# Substitutions in a nanobody against a bacterial DUF86 protein

The target was a bacterial protein containing a DUF86 domain. The site addressed by the binder, a nanobody of 124 residues, consisted of helical surfaces and a short loop.

Target sequence: MTNPSPLPRLTDIVEAIERIYKALGNISTFDDFKTDWQLQWIVERGVEIVSEASRHLSVELKERHPDIPWPKVAGIGNIIRHDYENVSLPIMWRLLEEYLPALEKVCRHELEVEIARRKTQQ

Starting nanobody: QVQLQESGGGLEQAGDSLRLSCAASGLNVLFNDMGWFRQAPGKEREFVAYISGGEGSTYYTNSVKGRFTISRDNAKNTVYLQMNSLKPEDTAVYYCARGRRRGGIPDPEGYDYWGQGTQVTVSS

Predicted starting complex, target first:
């Protein structure tokens, strides 16, 4: 039995990151983000999608990219759900600045690899 | 309130190097596609380079590949164009621009905010 294709989950991650960055188009600082509850809800939903999709990526894929803090990515959705008032905004901002750029690069690369692999299998 | 301010232009001799800066306010350069364009007298504005928001992929027009490098400093909210091995044909007003959408369009129509421009003149 072959493993399920990572395409759906990688696509979910890349599309969520794209929507997050689009929503952040005119936001410059954490203070701008902190005072905009509508934007916070958009980003929270996008981050939850990224977090959940990442939990379904294979161990083998994650081991190819050890510089990504996969446990932190997987855990952020739970933090958001349990502590909106005290901690989640700075954590989300750090994710936006520090983790999402590298995660997008990795996921786009793995998408390209999987698309190429499917073509050579025909 | 989006503002893009170019600086660093000047008069150079062929073969010299120059770095242009684009300071942004009202947006975050990490989250947006950013590009450099140039316009010589009597010609249309042409694409030079862009850097994608987030992951930071870069693209260059053929005439500048290997000579020019686009980069960004997220802490300073600034985009740079390092121009090496300058040629007289690089003479133009250089403009910084924010991409209307993510996707890296080399056409001016794909950009919705522009700086005022900075003049670069390269003599032989």
């Amino acid at each position: 039995m072959t493993n399920p294709s990572p395409l759906p989950r990688l696509t979910d991650i890349v599309e969520a990151i794209e929507r997050i960055y689009k929503a952040l188009g005119n936001i410059s600082t954490f203070d701008d983000f902190k005072t905009d509850w509508q934007l916070q809800w958009i980003v929270e939903r996008g981050v939850e999608i990224v977090s959940e999709a990442s939990r379904h990526l294979s161990v083998e894929l994650k081991e190819r990219h050890p510089d990504i803090p996969w446990p932190k990515v997987a855990g952020i959705g739970n933090i958001i759900r349990h502590d909106y008032e005290n901690v989640s905004l700075p954590i989300m901002w750090r994710l936006l600045e520090e983790y999402l750029p590298a995660l997008e690069k990795v996921c786009r690369h793995e998408l390209e690899v999987e698309i190429a692999r499917r073509k050579t299998q025909q | 309130q989006v503002q893009l301010q170019e600086s660093g232009g000047g008069l150079e001799q062929a073969g010299d190097s120059l770095r242009l800066s684009c300071a942004a306010s009202g947006l975050n350069v990490l989250f947006n596609d950013m590009g450099w364009f140039r316009q010589a007298p009597g010609k249309e504005r042409e694409f030079v380079a862009y850097i994608s928001g987030g992951e930071g992929s870069t693209y260059y027009t053929n005439s500048v590949k290997g000579r020019f490098t686009i980069s960004r400093d997220n802490a300073k909210n600034t985009v740079y164009l390092q121009m090496n091995s300058l040629k007289p044909e690089d003479t133009a007003v250089y403009y910084c621009a924010r991409g209307r959408r993510r996707g890296g369009i080399p056409d001016p129509e794909g950009y919705d905010y522009w700086g005022q421009g900075t003049q670069v003149t390269v003599s032989s």

Residues are numbered sequentially along each chain, without an antibody numbering scheme. On the target, the site took in Tyr21 to Leu24 on one helix, the loop from Gly25 to Ser28, and helical residues from Trp93 to Arg108. The nanobody approached it with all three of its binding loops, CDR1, CDR2 and CDR3. Every structure and outcome described here was computed, and none was measured.

1. Engineered into the starting design, tryptophan in place of Asn32 was predicted to loosen binding severely. This CDR1 asparagine had rested against the target's Gly25 and hydrogen-bonded to its backbone. With tryptophan, the nanobody found no reliable placement on the target. A residue lying so close to the target's main chain probably had little room for a large ring system. The starting design was kept.

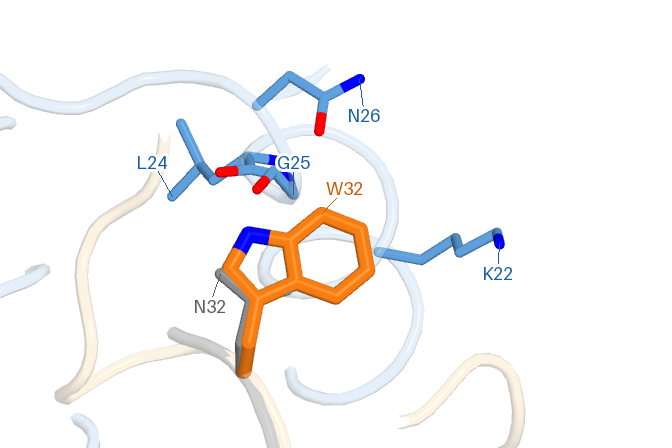
Tryptophan in place of Asn32, laid onto the earlier pose near target Lys22, Leu24, Gly25 and Asn26, with the old side chain in gray, the new one in orange and target residues in blue. The close-ups each come from a single predicted structure, whose polar contacts are dashed; some don't hold up in repeat predictions, and the text doesn't count them.

2. Tyrosine in place of Phe31 seemed to hurt predicted binding. The CDR1 phenylalanine had nestled among the target's Tyr21, Leu24, Trp93 and Leu96, whereas tyrosine kept only Tyr21 and Leu24. The binder's Asn28 gained a backbone hydrogen bond to target Gly25 but let go of Ser28, and its Arg98 lost a hydrogen bond to Gly25. The added hydroxyl was probably a poor fit for this hydrophobic patch, shifting the loop around it. Phenylalanine stayed.

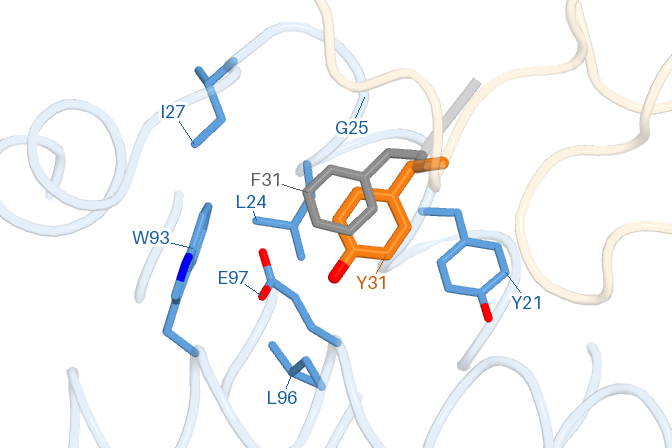
Tyrosine in place of Phe31, with target Tyr21, Leu24, Trp93 and Leu96.

3. With phenylalanine in place of Asn32, the modelled complex showed badly impaired binding and no longer had a dependable arrangement. Phenylalanine is smaller than tryptophan, but it is still bulky, and its side chain cannot replace the hydrogen bond to the backbone of target Gly25. Either shortcoming could have been responsible. The starting design remained the best so far.

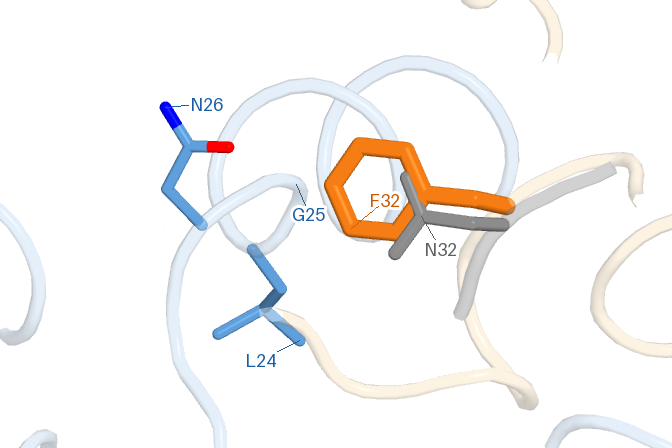
Phenylalanine in place of Asn32, laid onto the earlier pose beside target Leu24, Gly25 and Asn26.

4. Putting arginine in place of Gly54 sharply weakened predicted binding. This CDR2 glycine had only grazed the target's Tyr21, Pro101 and Glu104, and the arginine variant could not be placed with confidence. Glycine takes up minimal space and allows backbone turns that other residues resist, so it may have mattered despite making so little contact. The substitution was dropped.

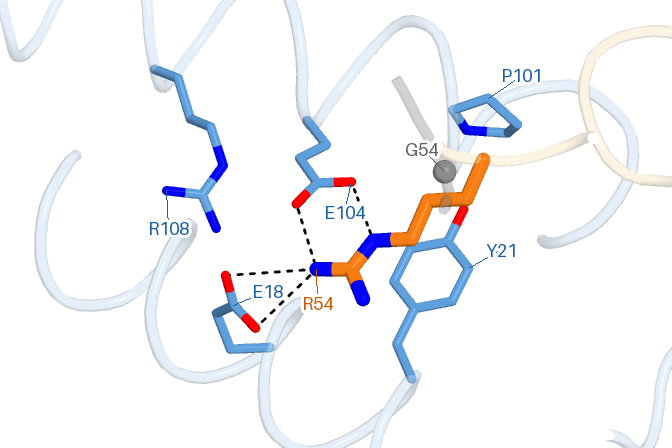
Arginine in place of Gly54, with target Tyr21, Pro101, Glu104 and Arg108.

5. Lysine in place of Arg102 appeared to help binding in the prediction. The CDR3 arginine had formed salt bridges with the target's Glu18 and Glu104 and leaned on Tyr21, while sitting near the similarly charged Arg108. Lysine simply lay against Glu18 and was still near Arg108. Meanwhile, the binder's Glu55 came into contact with Arg108 but also drew close to the negative Glu104. Since salt bridges were lost, the contacts did not readily explain the gain. This became the best design so far.

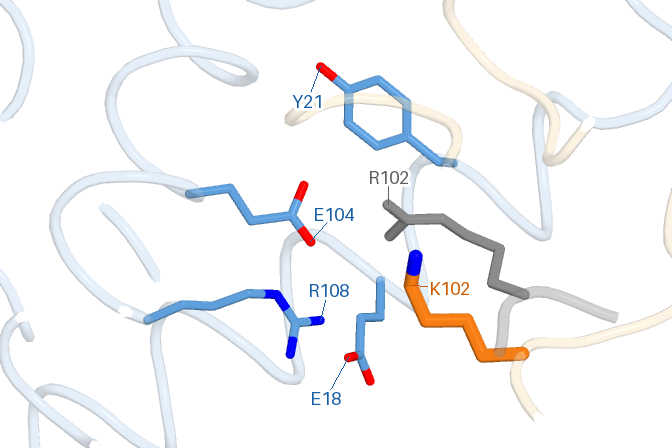
Lysine in place of Arg102, with target Glu18, Tyr21, Glu104 and Arg108.

6. Following the substitution of aspartate in place of Asn32, computed binding fell far below that of the best design so far, and no credible pose emerged. Aspartate is almost the same size as asparagine, so bulk alone could not account for the losses at this position. It does lack the amide that can donate a hydrogen bond, and it would bring a negative charge up to the backbone of target Gly25. Asparagine was retained.

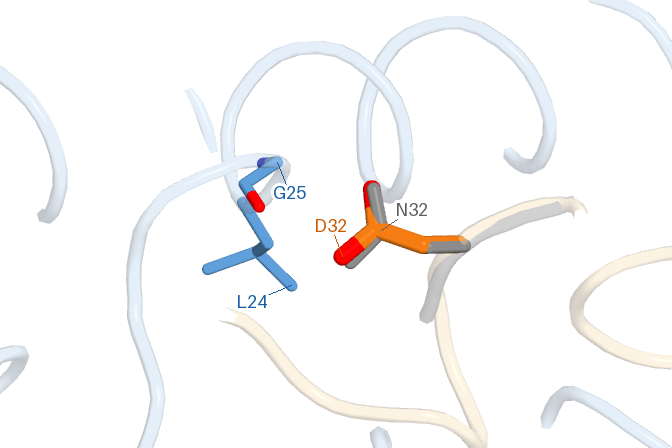
Aspartate in place of Asn32, laid onto the earlier pose beside target Leu24 and Gly25.

7. Introduced into the best design so far, lysine in place of Asn32 was predicted to loosen binding drastically. Again the nanobody had no settled position on the target. Lysine can donate hydrogen bonds, but from the end of a long, charged chain. Taken with the aromatic and acidic variants, this suggested that the spot beside target Gly25 needed a short, neutral hydrogen-bonding group. Lysine was not carried forward.

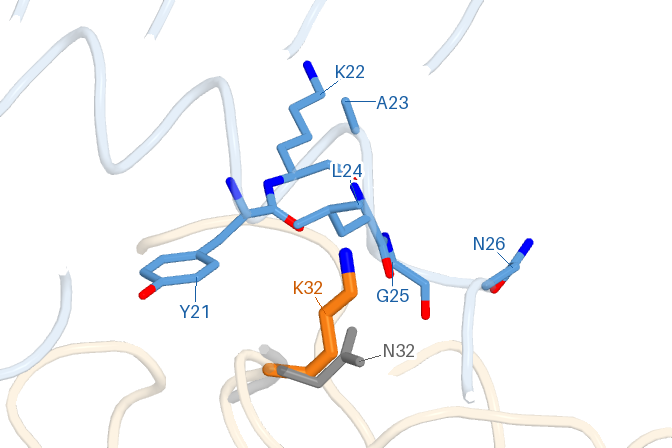
Lysine in place of Asn32, laid onto the earlier pose along the target stretch from Tyr21 to Asn26.

8. Lysine in place of Asn28 seemed to strengthen modelled binding. In the starting design, this CDR1 asparagine had touched the target's Ser28 and hydrogen-bonded to the backbone of Ile27 and Ser28. Lysine gave up those bonds but stayed against Ser28, extended to Trp93 and Glu97, and formed a salt bridge with Glu97. Its long hydrocarbon stem and positive tip suited an aromatic residue next to an acidic one, which plausibly outweighed the lost bonds and a lost contact between the binder's Leu30 and target Pro101. The best design so far now carried Lys28 and Lys102.

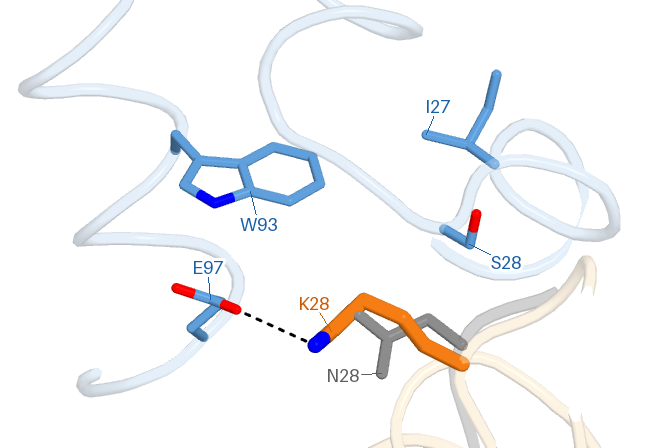
Lysine in place of Asn28, with target Ile27, Ser28, Trp93 and Glu97.

9. With tyrosine in place of Glu55, the complex showed weaker predicted binding. The CDR2 glutamate had lain against the target's Glu104, Lys105 and Arg108, with its charge uncomfortably near Glu104. Tyrosine touched the same residues and removed that repulsion, so the contacts alone did not account for the decline. A large aromatic ring may simply have suited this highly charged surface poorly. Glutamate stayed for the next candidate.

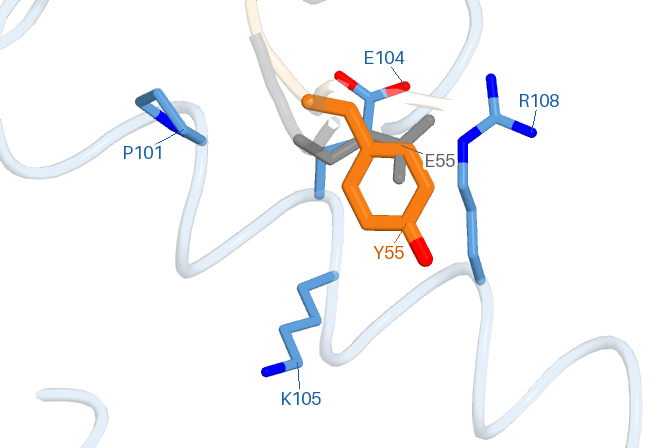
Tyrosine in place of Glu55, with target Glu104, Lys105 and Arg108.

10. Engineered together into the best design so far, tyrosine in place of Asp33 and aspartate in place of Gly54 were predicted to weaken binding greatly. The binder's Asp33, in CDR1, had made no consistent contact with the target, and Gly54 had only brushed it. The double variant yielded no trustworthy pose. The earlier arginine result cast suspicion on position 54, where aspartate would also sit near target Glu104, but neither substitution was tried alone and the blame could not be assigned. Both were discarded.

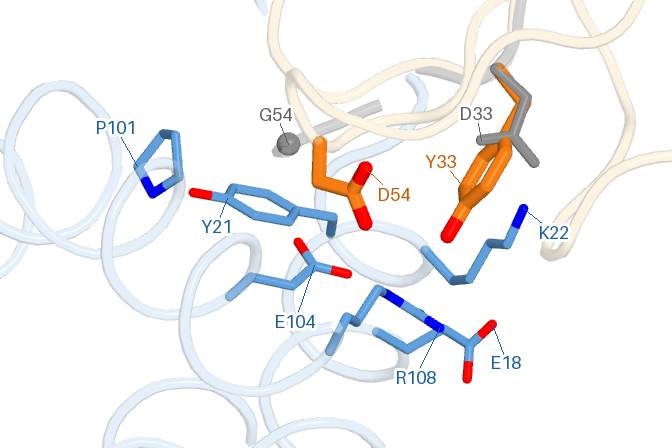
Aspartate in place of Gly54 and tyrosine in place of Asp33, laid onto the earlier pose near target Tyr21, Lys22, Pro101 and Glu104.

11. Serine in place of Glu55 seemed not to matter for predicted binding. The smaller residue still touched the target's Glu104 and Lys105, shed the charge repulsion and hydrogen-bonded to Glu104 through its own backbone, though it no longer reached Arg108. Elsewhere, the binder's Leu30 regained target Pro101, but Lys28 slipped off Trp93, and both Asn32 and Arg98 lost some contact with Gly25. The gains and losses may have cancelled. The best design so far was unchanged.

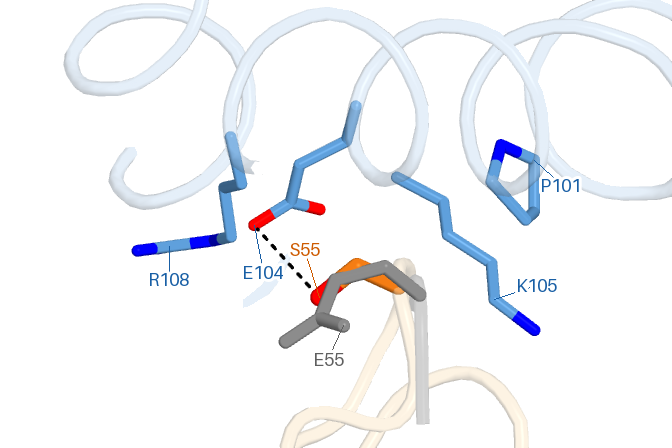
Serine in place of Glu55, with target Pro101, Glu104, Lys105 and Arg108.

12. After asparagine was put in place of Gly26, computed binding was impaired. Both residues at this CDR1 position merely skimmed the target's Asn26 and Ser28, and the only other change was renewed contact between the binder's Leu30 and target Pro101. Nothing in these contacts explained the loss, although the loop may have relied on glycine's flexibility. Glycine was kept.

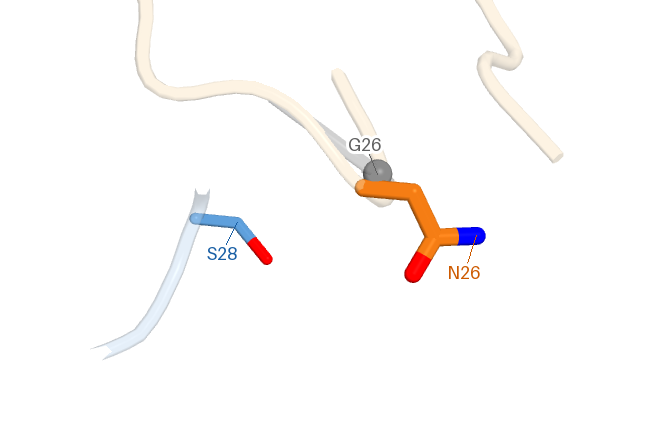
Asparagine in place of the binder's Gly26, near target Ser28.

13. Added jointly to the best design so far, alanine in place of Gly53 and serine in place of Glu55 tightened predicted binding. The CDR2 glycine had scarcely reached the target's Glu104, whereas alanine's methyl group settled against Tyr21. Serine again made its backbone hydrogen bond to Glu104, and the binder's Leu30 again met target Pro101. Because serine alone had been neutral in the same background, the gain probably came from alanine's small hydrophobic contact, either by itself or in partnership with serine. Both substitutions were carried forward.

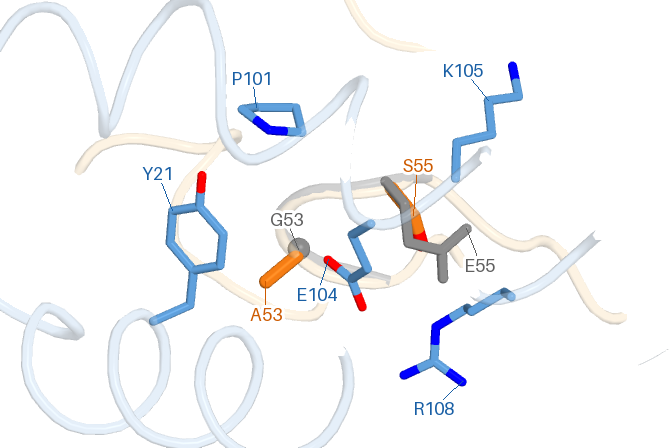
Serine in place of Glu55 and alanine in place of Gly53, with target Tyr21, Glu104 and Lys105.

14. Tyrosine in place of Ser55 appeared to harm binding in the model. It preserved the backbone hydrogen bond to the target's Glu104, stayed against Glu104 and Lys105, and added a contact with Arg108. Even so, tyrosine had now fared worse than both glutamate and serine here. The contacts offered no clear cause, but covering more of this charged surface with a ring evidently did not pay. Serine remained.

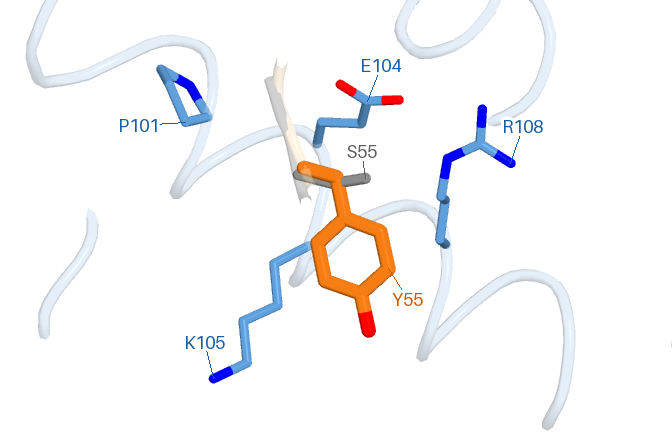
Tyrosine in place of Ser55, with target Glu104, Lys105 and Arg108.

15. With phenylalanine in place of Arg101, the complex showed essentially unchanged predicted binding. The CDR3 arginine had rested against the target's Lys22, which phenylalanine hardly reached. That contact between positively charged residues may have contributed little to begin with. The substitution was not adopted.

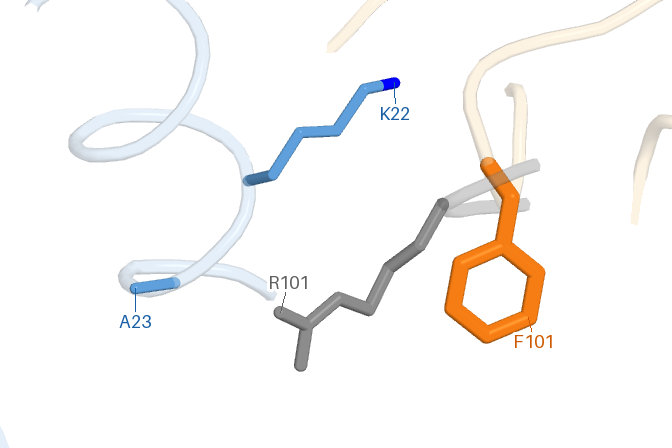
Phenylalanine in place of the binder's Arg101, near target Lys22 and Ala23.

The best design overall was candidate 13, carrying Lys28, Ala53, Ser55 and Lys102. Its predicted binding was far better than that of the starting nanobody, and its interface was modelled with confidence.

Final nanobody: QVQLQESGGGLEQAGDSLRLSCAASGLKVLFNDMGWFRQAPGKEREFVAYISAGSGSTYYTNSVKGRFTISRDNAKNTVYLQMNSLKPEDTAVYYCARGRRKGGIPDPEGYDYWGQGTQVTVSS

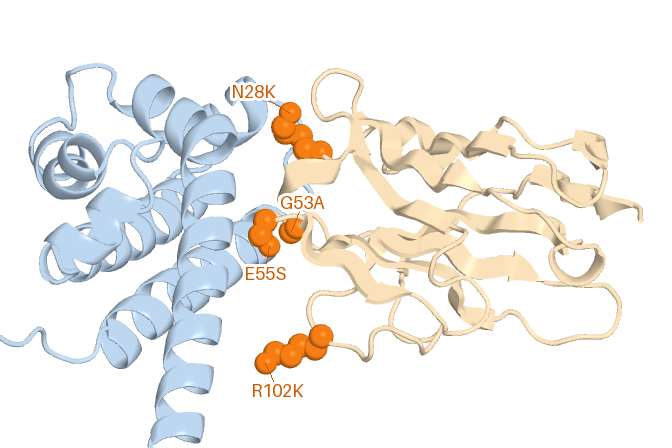
The whole final complex, with the target in pale blue, the binder in pale orange and the side chains that differ from the start as orange spheres.

Taken together, the predictions favored an interface anchored by CDR1. The binder's Phe31 supplied a nonpolar ring to the patch formed by target Tyr21, Leu24, Trp93 and Leu96, and Asn32 offered a short, neutral amide to the backbone of Gly25. Lys28 provided length and positive charge for target Trp93 and Glu97, with Leu30 alongside Glu97 and Pro101. In CDR2, the preferred combination was small: alanine at 53 against target Tyr21, glycine at 54, and serine at 55 beside Glu104 and Lys105. In the final model, the binder's Asp33 also formed a salt bridge with target Lys22, and Arg98 hydrogen-bonded to target Asn26. Elsewhere in CDR3, lysine was preferred to arginine at 102, while 101 tolerated either arginine or phenylalanine.

The predictions argued against a hydroxyl on the ring at binder position 31, aromatic or charged residues at 32, tyrosine at 55, and replacing Gly26 with asparagine or Gly54 with arginine.